# Substitutions in a nanobody designed against a Sphingomonadales GFA family protein

The starting design is a 125-residue nanobody (VHH) that sits against a GFA family protein from a Sphingomonadales bacterium, mainly through CDR2 and CDR3. Every structure here is a model, and every verdict on binding comes from a computed assessment of the interface, with nothing measured.

Target sequence: MTVTKGRCQCRAIEYEFEGKPKWVMHCHCEDCRRAVSSAVATYIGVDIGQFRYLKGEPSIYESSPGVKRYFCATCGSPMAYAGARWPREVHLFHGTLEQPSRWPPTGHAYIAERVGWFDVHDDLPRFEKTARQRCAADEKGTARLSGC

Starting design: QVQLVESGGGLVQAGGSLRLSCAASGRTRSITATGWFRQAPGKEREFVAAIIVATRNTYYADSVKGRFTISRDNAKNTVYLQMNSLKPEDTAVYYCAAASGSIYDVADPEEYNYWGQGTQVTVSS

Structure prediction before any mutation:
Amino acid sequence: MTVTKGRCQCRAIEYEFEGKPKWVMHCHCEDCRRAVSSAVATYIGVDIGQFRYLKGEPSIYESSPGVKRYFCATCGSPMAYAGARWPREVHLFHGTLEQPSRWPPTGHAYIAERVGWFDVHDDLPRFEKTARQRCAADEKGTARLSGC
Amino acid sequence: QVQLVESGGGLVQAGGSLRLSCAASGRTRSITATGWFRQAPGKEREFVAAIIVATRNTYYADSVKGRFTISRDNAKNTVYLQMNSLKPEDTAVYYCAAASGSIYDVADPEEYNYWGQGTQVTVSS
């Protein structure tokens, strides 16, 4: 099984995931642009069972109920996102990969929120929102992590 | 292999507090989630709380929400259960459990691969 590694800028935080990511997408939404201070955020979605920290652990900013944003408190690198709507996933920022060419994106989410001067010329699908169905987060108010 | 060792149990009066610890050793990198379960005499083992390692998302049984807090010290590979406002109904043996790989229901004891020995918590009226 292949292993993919990533880290923050200062190397205080290092991680890996096994196997293929579940998805890789550009996200144009405003919240994602603010999270990385850039025109687009590219994410890699992995299952929580694929992922582990090798060194350190990021700090958490809870930007709204059920939304956690992970960052290195030493160097400021944004590391990841997790939302209650995807309870089995952690969404890594693509720029943290040691080998970023390995997992190219397969599409664009929230295309209507794209910054007008940021124009990527590829043939990838463009979606009005996320390409993925939302999972039934906390179905029936239980600890079930169904669907995701 | 993962080994789990609980500590912090004991006797406490109703309304009091205890903090349980679960120290993990061995192949701890494989742990996806750590949970607390409890079993009172004559009853089935019951889910109490869980934490997901990758996200630090936490989950609680309805009977303990607002009173119990699960947390993790990643550097020590230790998970804690802070139990406040204890009631006689909380009297049980408390077990720490760890899951490896994908997990779909943190409340299902069958999803957990490794179990500690248990620590007794007794809450007197």
């Amino acid at each position: 099984m292949t292993v993919t590694k990533g880290r923050c800028q200062c190397r205080a935080i290092e991680y890996e995931f096994e196997g293929k990511p579940k998805w890789v997408m550009h996200c144009h939404c405003e919240d994602c642009r603010r999270a990385v201070s850039s025109a687009v955020a590219t994410y890699i979605g992995v299952d929580i069972g694929q992922f582990r920290y090798l060194k350190g652990e990021p700090s958490i900013y809870e930007s709204s109920p059920g939304v956690k944003r992970y960052f290195c408190a030493t160097c400021g690198s944004p590391m990841a996102y997790a939302g209650a709507r995807w309870p089995r996933e952690v969404h890594l920022f693509h720029g943290t990969l040691e080998q970023p060419s390995r997992w190219p994106p397969t599409g664009h989410a929230y295309i209507a929120e794209r910054v007008g001067w940021f124009d990527v010329h590829d043939d990838l699908p463009r979606f009005e929102k996320t390409a993925r169905q939302r999972c039934a987060a906390d179905e029936k108010g239980t600890a079930r992590l169904s669907g995701c | 292999q993962v080994q789990l060792v609980e500590s912090g149990g004991g006797l406490v009066q109703a309304g009091g507090s205890l903090r349980l610890s679960c120290a993990a050793s061995g192949r701890t990198r494989s742990i996806t989630a750590t949970g607390w379960f409890r079993q009172a005499p004559g009853k089935e083992r019951e889910f109490v709380a869980a934490i997901i390692v990758a996200t630090r998302n936490t989950y609680y049984a309805d009977s303990v929400k607002g009173r119990f807090t699960i947390s993790r010290d990643n550097a020590k590979n230790t998970v804690y259960l802070q139990m406040n406002s204890l009631k006689p109904e909380d009297t049980a043996v408390y077990y720490c459990a760890a899951a490896s790989g994908s997990i779909y229901d943190v409340a299902d004891p069958e999803e957990y691969n490794y179990w500690g020995q248990g620590t007794q918590v007794t809450v007197s009226s």

Numbering is sequential along each chain and follows no antibody scheme. In CDR2, I52 and A54 rest against I48, on a helix of the target, while T55, R56 and N57 hydrogen-bond to its Y70, P58 and K68. In CDR3, Y104 and V106 pair backbone to backbone with L145 and A143, in a loop near the target's C terminus. CDR1 reaches the target strand carrying R52 and L54.

Each variant is built on and compared with the working design, the best so far. Substitutions always refer to the binder.

## R56F/S102K/Y104V

R56 in CDR2 lies against target E57 and I60 and hydrogen-bonds to the P58 backbone. In CDR3, S102 hydrogen-bonds to target D47, and Y104 both leans on and hydrogen-bonds to target R88.

The variant underperforms the starting design in silico and is dropped. F56 touches P58 and I60, K102 lies against R88, and V104 keeps only its backbone pairing with L145. Lost side-chain hydrogen bonds are a plausible cost, though no single substitution can be blamed.

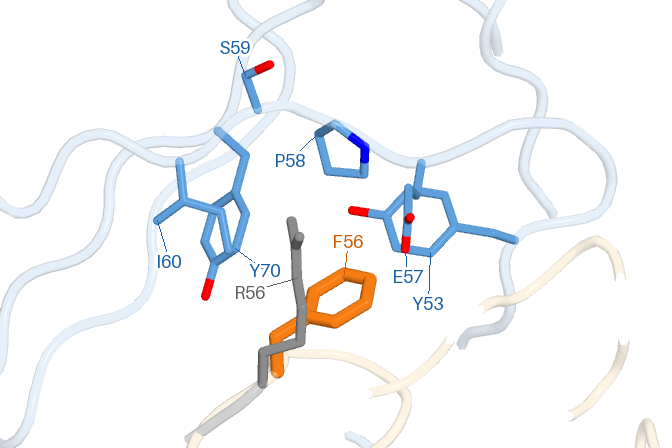
R56F near target E57, P58 and I60, with the old side chain in gray, the new one in orange and target residues in blue. The close-ups each come from a single predicted structure, whose polar contacts are dashed; the text follows the consensus of the predictions, so the two can differ.

## A54V/Y59F

Both positions are in CDR2. A54 sits against target I48 and F51, and Y59 against target L145.

In silico, the pair underperforms. V54 additionally reaches Y53, and F59 reaches T142 and A143, so broader contact does not ensure a better prediction. The branched valine may crowd its site, or the tyrosine hydroxyl may matter; the contacts do not settle it.

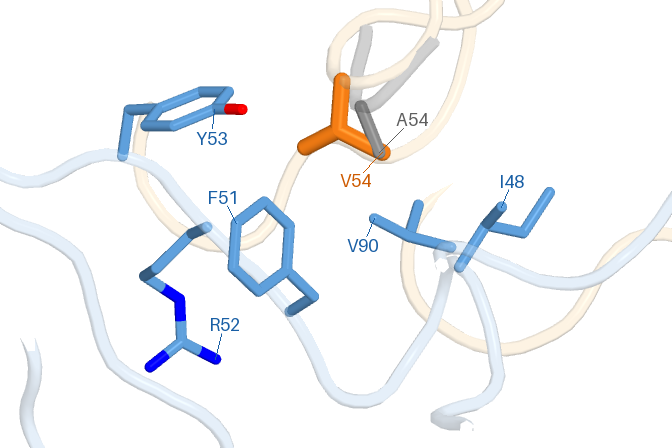
A54V with target I48, F51 and Y53.

## I52T

I52 in CDR2 makes a hydrophobic contact with target I48.

Threonine underperforms isoleucine in silico. T52 only grazes I48, and the binder's T32 also loses touch with it, although I103 gains contact with target L145. A smaller, more polar side chain probably covers this greasy patch less well.

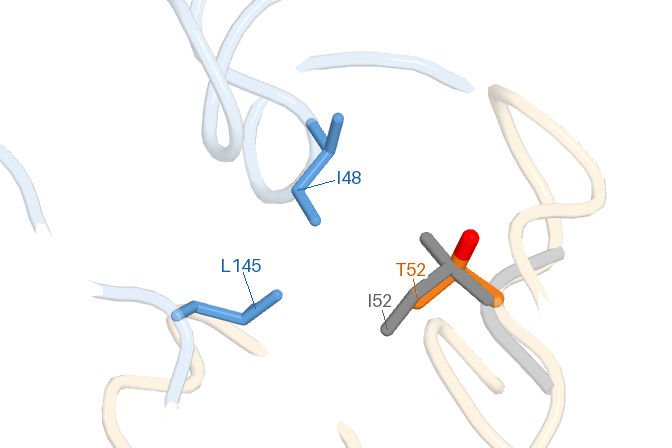
I52T with target I48 and L145.

## A54Y

Tyrosine replaces the methyl group that A54 rests against target I48 and F51.

This variant underperforms by a wide margin in silico, and the model cannot place it reliably. The likely reason is that an aromatic ring does not fit where CDR2 approaches the target so closely.

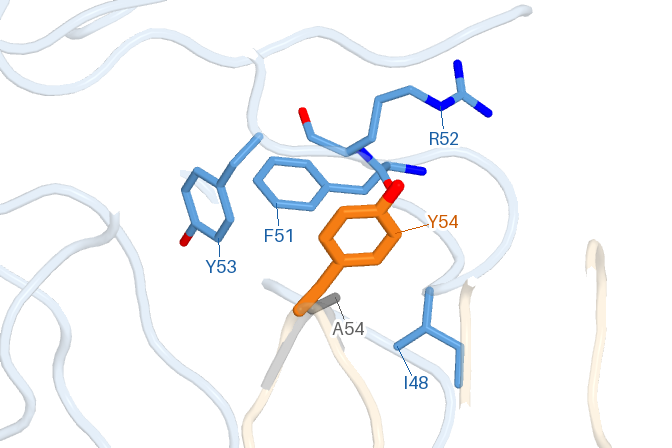
A54Y laid onto the earlier design's pose, with target I48, F51, R52 and Y53.

## T55L/I103P

T55 in CDR2 touches target A82 and makes a backbone hydrogen bond to Y70. I103 in CDR3 only brushes target I48, R88 and L145.

Together they outperform the starting design in silico, and the variant becomes the working design. L55 keeps the Y70 bond and nestles against I48 and V90, while the binder's T32 and A54 lose contact with I48. The P103 backbone hydrogen-bonds to R88, as does neighboring S102. Leucine plausibly fills a hydrophobic recess and proline may steady CDR3, but their contributions cannot be separated.

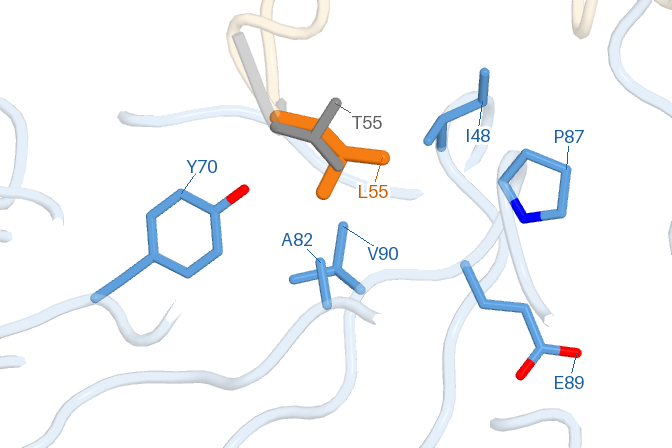
T55L among target I48, Y70, A82 and V90.

## D105R

D105 in CDR3 lies against target R144 and forms a salt bridge with it.

The charge reversal underperforms in silico. R105 makes only glancing contact with the target's C-terminal loop, and the binder's V106 loses its backbone pairing with A143. Repulsion from R144 probably loosens this stretch of the interface.

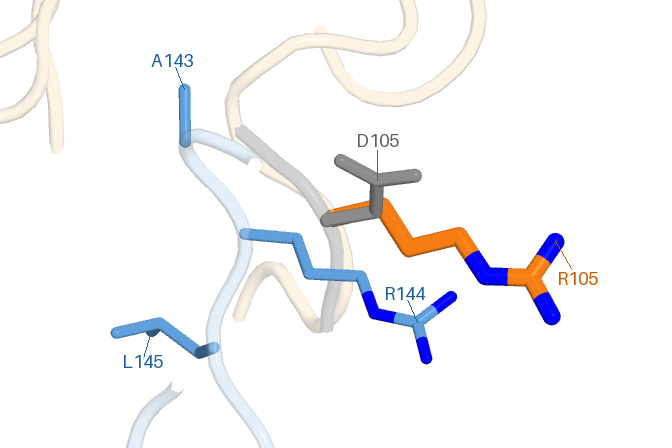
D105R beside target A143, R144 and L145.

## Y104R

Y104 in CDR3 rests on target R88, hydrogen-bonds to it, and pairs with the L145 backbone.

Arginine outperforms tyrosine in silico and is carried forward. R104 keeps the backbone pairing and still lies along R88, now with like charges close together, and the binder's R56 regains contact with target E57. Arginine side chains can stack despite their charge, but the contacts do not clearly explain the gain.

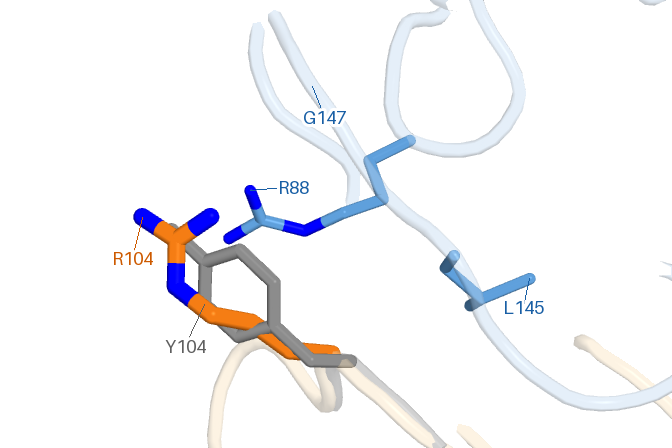
Y104R with target R88 and L145.

## L55H/R56M/G101Y

L55 sits against target I48 and V90. R56 now has a salt bridge with target E57 alongside its bond to the P58 backbone. G101 in CDR3 is barely in reach of target G49.

The result in silico falls far short of the working design, with no dependable binding mode. Histidine is more polar than leucine, methionine cannot form the salt bridge, and tyrosine adds bulk where there was none. Any of these could be responsible.

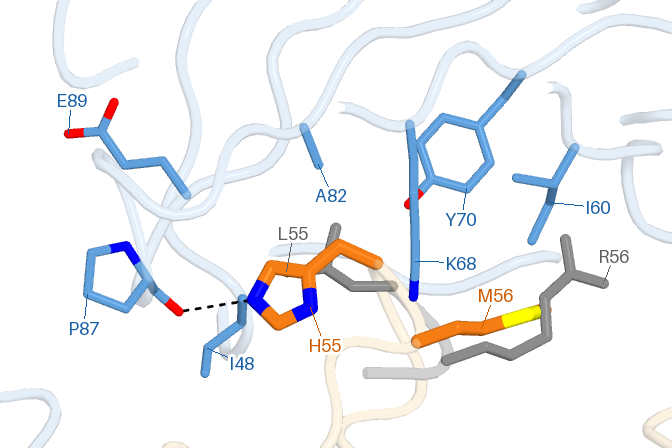
L55H and R56M with target I48, I60, K68, Y70 and A82.

## R29L/S30R/S100E

In CDR1, R29 touches target L54. Neither S30 beside it nor S100 in CDR3 has a lasting contact with the target.

This combination outperforms the working design in silico and replaces it. L29 makes a backbone hydrogen bond to target R52. R30 forms a salt bridge with E18, though it also comes near the positive R52, and E100 stays clear of the target. CDR1 may sit better along this strand, but no one substitution can take the credit.

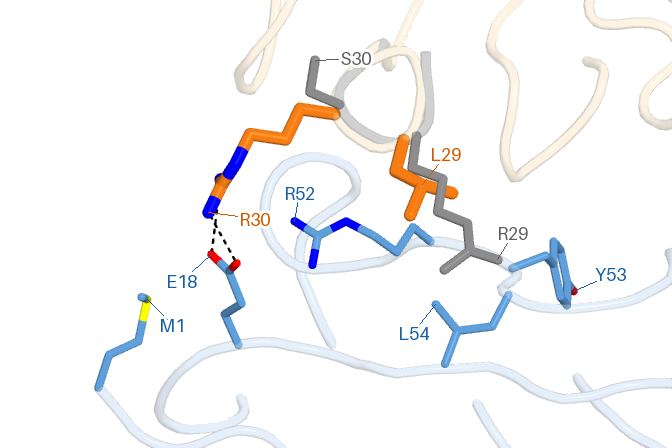
R29L and S30R with target E18, R52 and L54.

## I52E/Y59E/A107I

I52 rests against target I48 and L145, and Y59 against A143 and L145. A107 in CDR3 just skims A143.

The variant underperforms heavily in silico. E52 still reaches I48, but E59 and I107 hold no stable contact. The binder's framework residue F47 leaves A143, and R30 loses its salt bridge. Placing carboxylates against a hydrophobic surface is the likeliest cause.

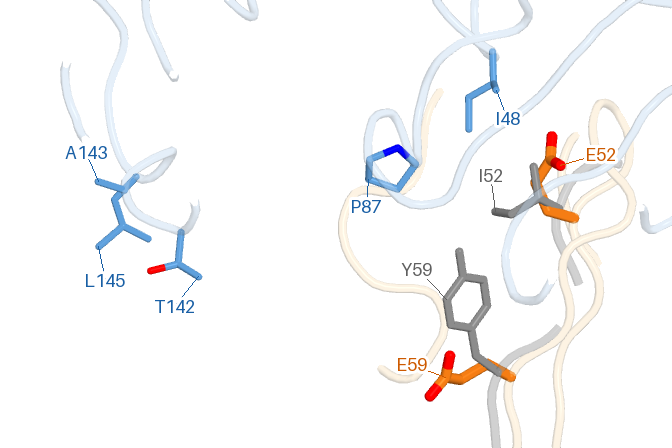
I52E and Y59E with target I48, A143 and L145.

## N57T/V106I

N57 in CDR2 hydrogen-bonds to target K68. V106 in CDR3 pairs with the A143 backbone and touches A143 and L145.

In silico the variant is on a par with the working design, which stays. I106 reproduces the valine's contacts. T57 touches K68 without a hydrogen bond, and the R56 backbone loses its own bond to K68. Those bonds appear dispensable, unless the isoleucine offsets their loss.

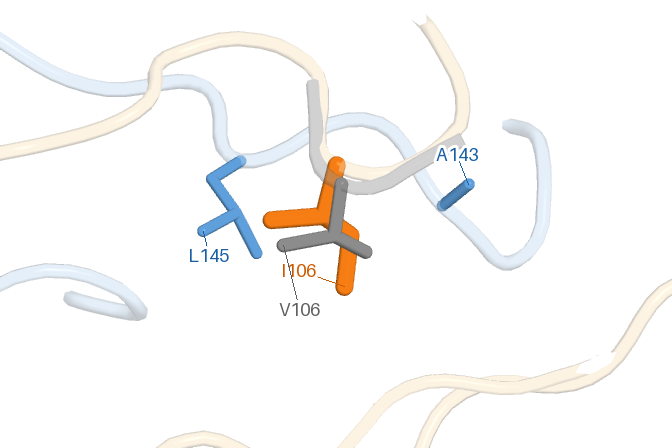
V106I against target A143 and L145.

## L29S/L55I

L29 bonds through its backbone to target R52, and L55 lies against target I48 and V90.

These two underperform in silico. S29 keeps the backbone bond. I55 keeps its bond to Y70 and touches A82 and V90, but no longer I48. Isoleucine branches closer to the backbone and may fit the recess less well than leucine, although the serine could also contribute.

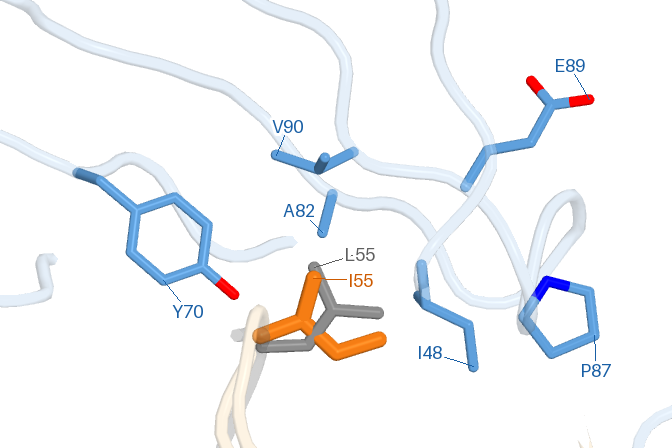
L55I among target I48, Y70, A82 and V90.

## R30Y

R30 in CDR1 forms a salt bridge with target E18 and sits near target R52.

Tyrosine roughly matches arginine in silico, so R30 is kept. Y30 lies against R52, and the binder's L29 gains contact with target L54. The salt bridge is evidently not essential to the prediction; new packing and relief of the like-charge pairing may make up for it.

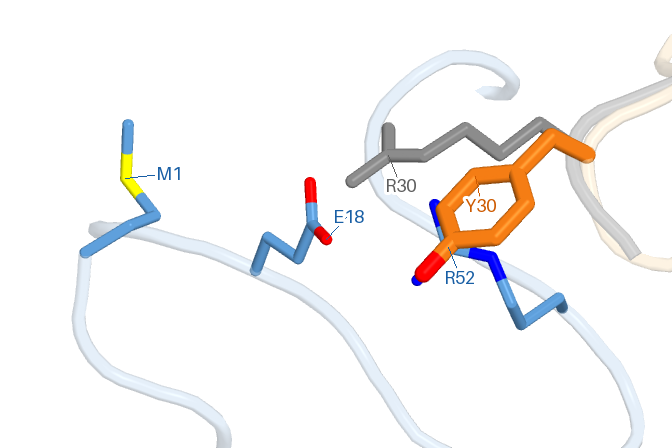
R30Y with target E18 and R52.

## L29Y/L55Y/D105V

L29 has its backbone bond to target R52, L55 contacts target I48 and V90, and D105 lies against target R144.

The variant greatly underperforms in silico, and its position on the target is uncertain. Tyrosine may be too large for the recess at 55, and valine removes a negative charge beside R144. Neither effect can be separated from the change at 29.

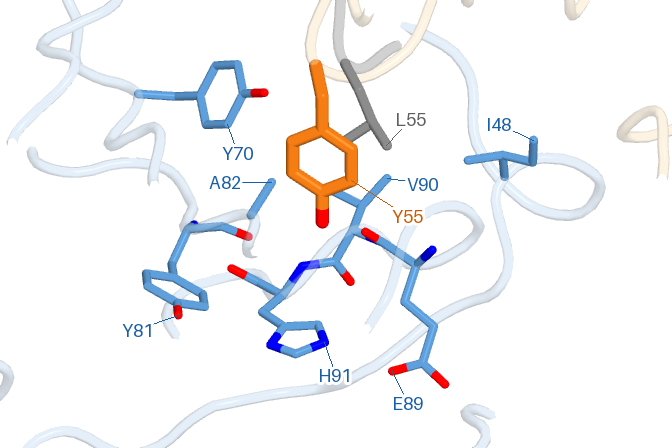
L55Y laid onto the earlier design's pose, with target I48, Y70, A82 and V90.

## A54F/L55K/D105V

A54 touches target F51, L55 sits between target I48 and V90, and D105 rests on target R144.

In silico this variant drops far below the working design and yields no trustworthy complex. Phenylalanine probably crowds position 54, as tyrosine alone appeared to. Lysine in a hydrophobic recess and the loss of the aspartate may add to the problem.

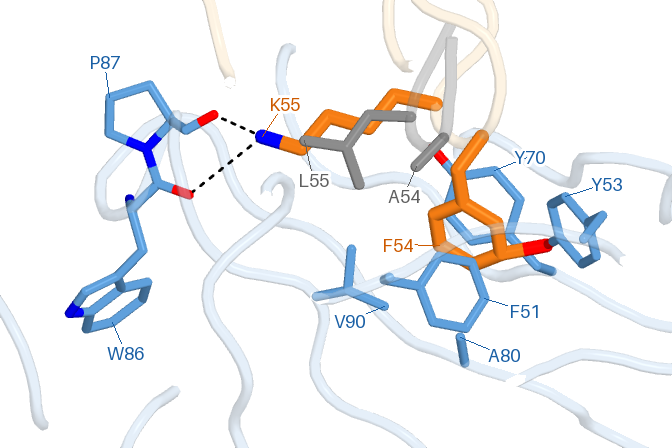
L55K and A54F with target F51, Y53, Y70 and V90.

## R30K/Y59R

R30 pairs with target E18, and Y59 covers target A143 and L145.

The pair underperforms in silico. Neither K30 nor R59 keeps a consistent contact. The binder's F47 loses A143, I52 loses L145, and R104 loses its backbone pairing with L145. Since the losses cluster at the C-terminal loop and position 30 tolerates tyrosine, Y59R is the likelier cause.

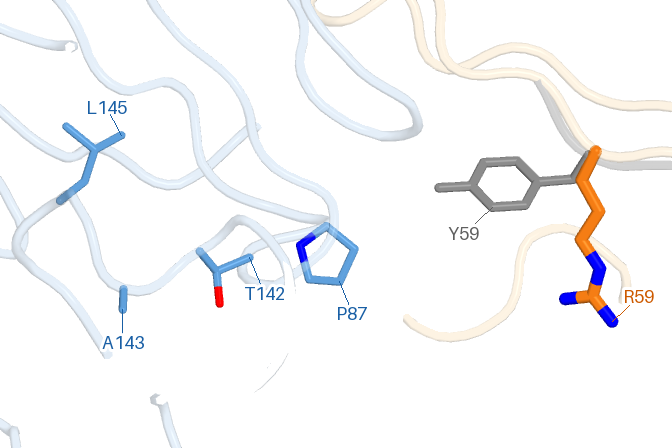
Y59R with target T142, A143 and L145.

## The final design

The best design overall carries R29L/S30R/T55L/S100E/I103P/Y104R. It far outperforms the starting design in silico, and its interface is predicted with confidence.

Final design: QVQLVESGGGLVQAGGSLRLSCAASGRTLRITATGWFRQAPGKEREFVAAIIVALRNTYYADSVKGRFTISRDNAKNTVYLQMNSLKPEDTAVYYCAAAEGSPRDVADPEEYNYWGQGTQVTVSS

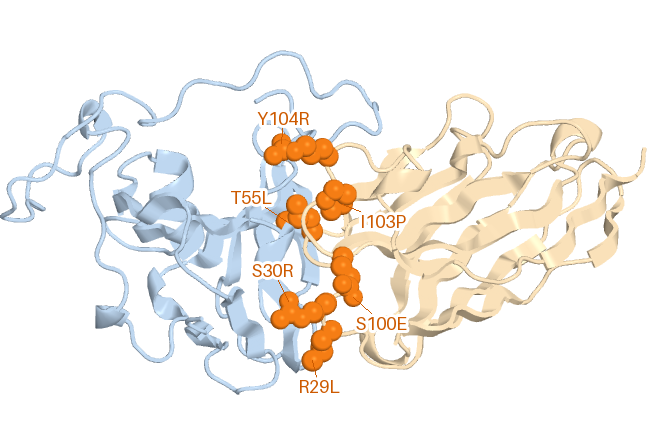
The final complex, with the target in pale blue, the binder in pale orange and the side chains that differ from the start as orange spheres.

## What the target wants from a binder

The predictions favor a closely fitted, hydrophobic CDR2: isoleucine at 52 against target I48 and L145, a small residue at 54 against F51, and leucine at 55 between I48 and V90. They also favor keeping R56 by target E57 and P58, although it is only ever replaced alongside other residues.

At the target's C-terminal loop, the preferred arrangement is backbone pairing from binder positions 104 and 106, with Y59 and valine or isoleucine at 106 covering A143 and L145. Aspartate at 105 faces R144. Near target R88, the predictions favor arginine over tyrosine at 104, and P103 is part of an improved variant. CDR1 looks more permissive, with arginine or tyrosine serving at 30.

The predictions argue against aromatic bulk at 54, a smaller polar residue at 52 and positive charge at 105. Judging from combined substitutions, they also disfavor charge at 52 or 59 and aromatic or charged residues at 55.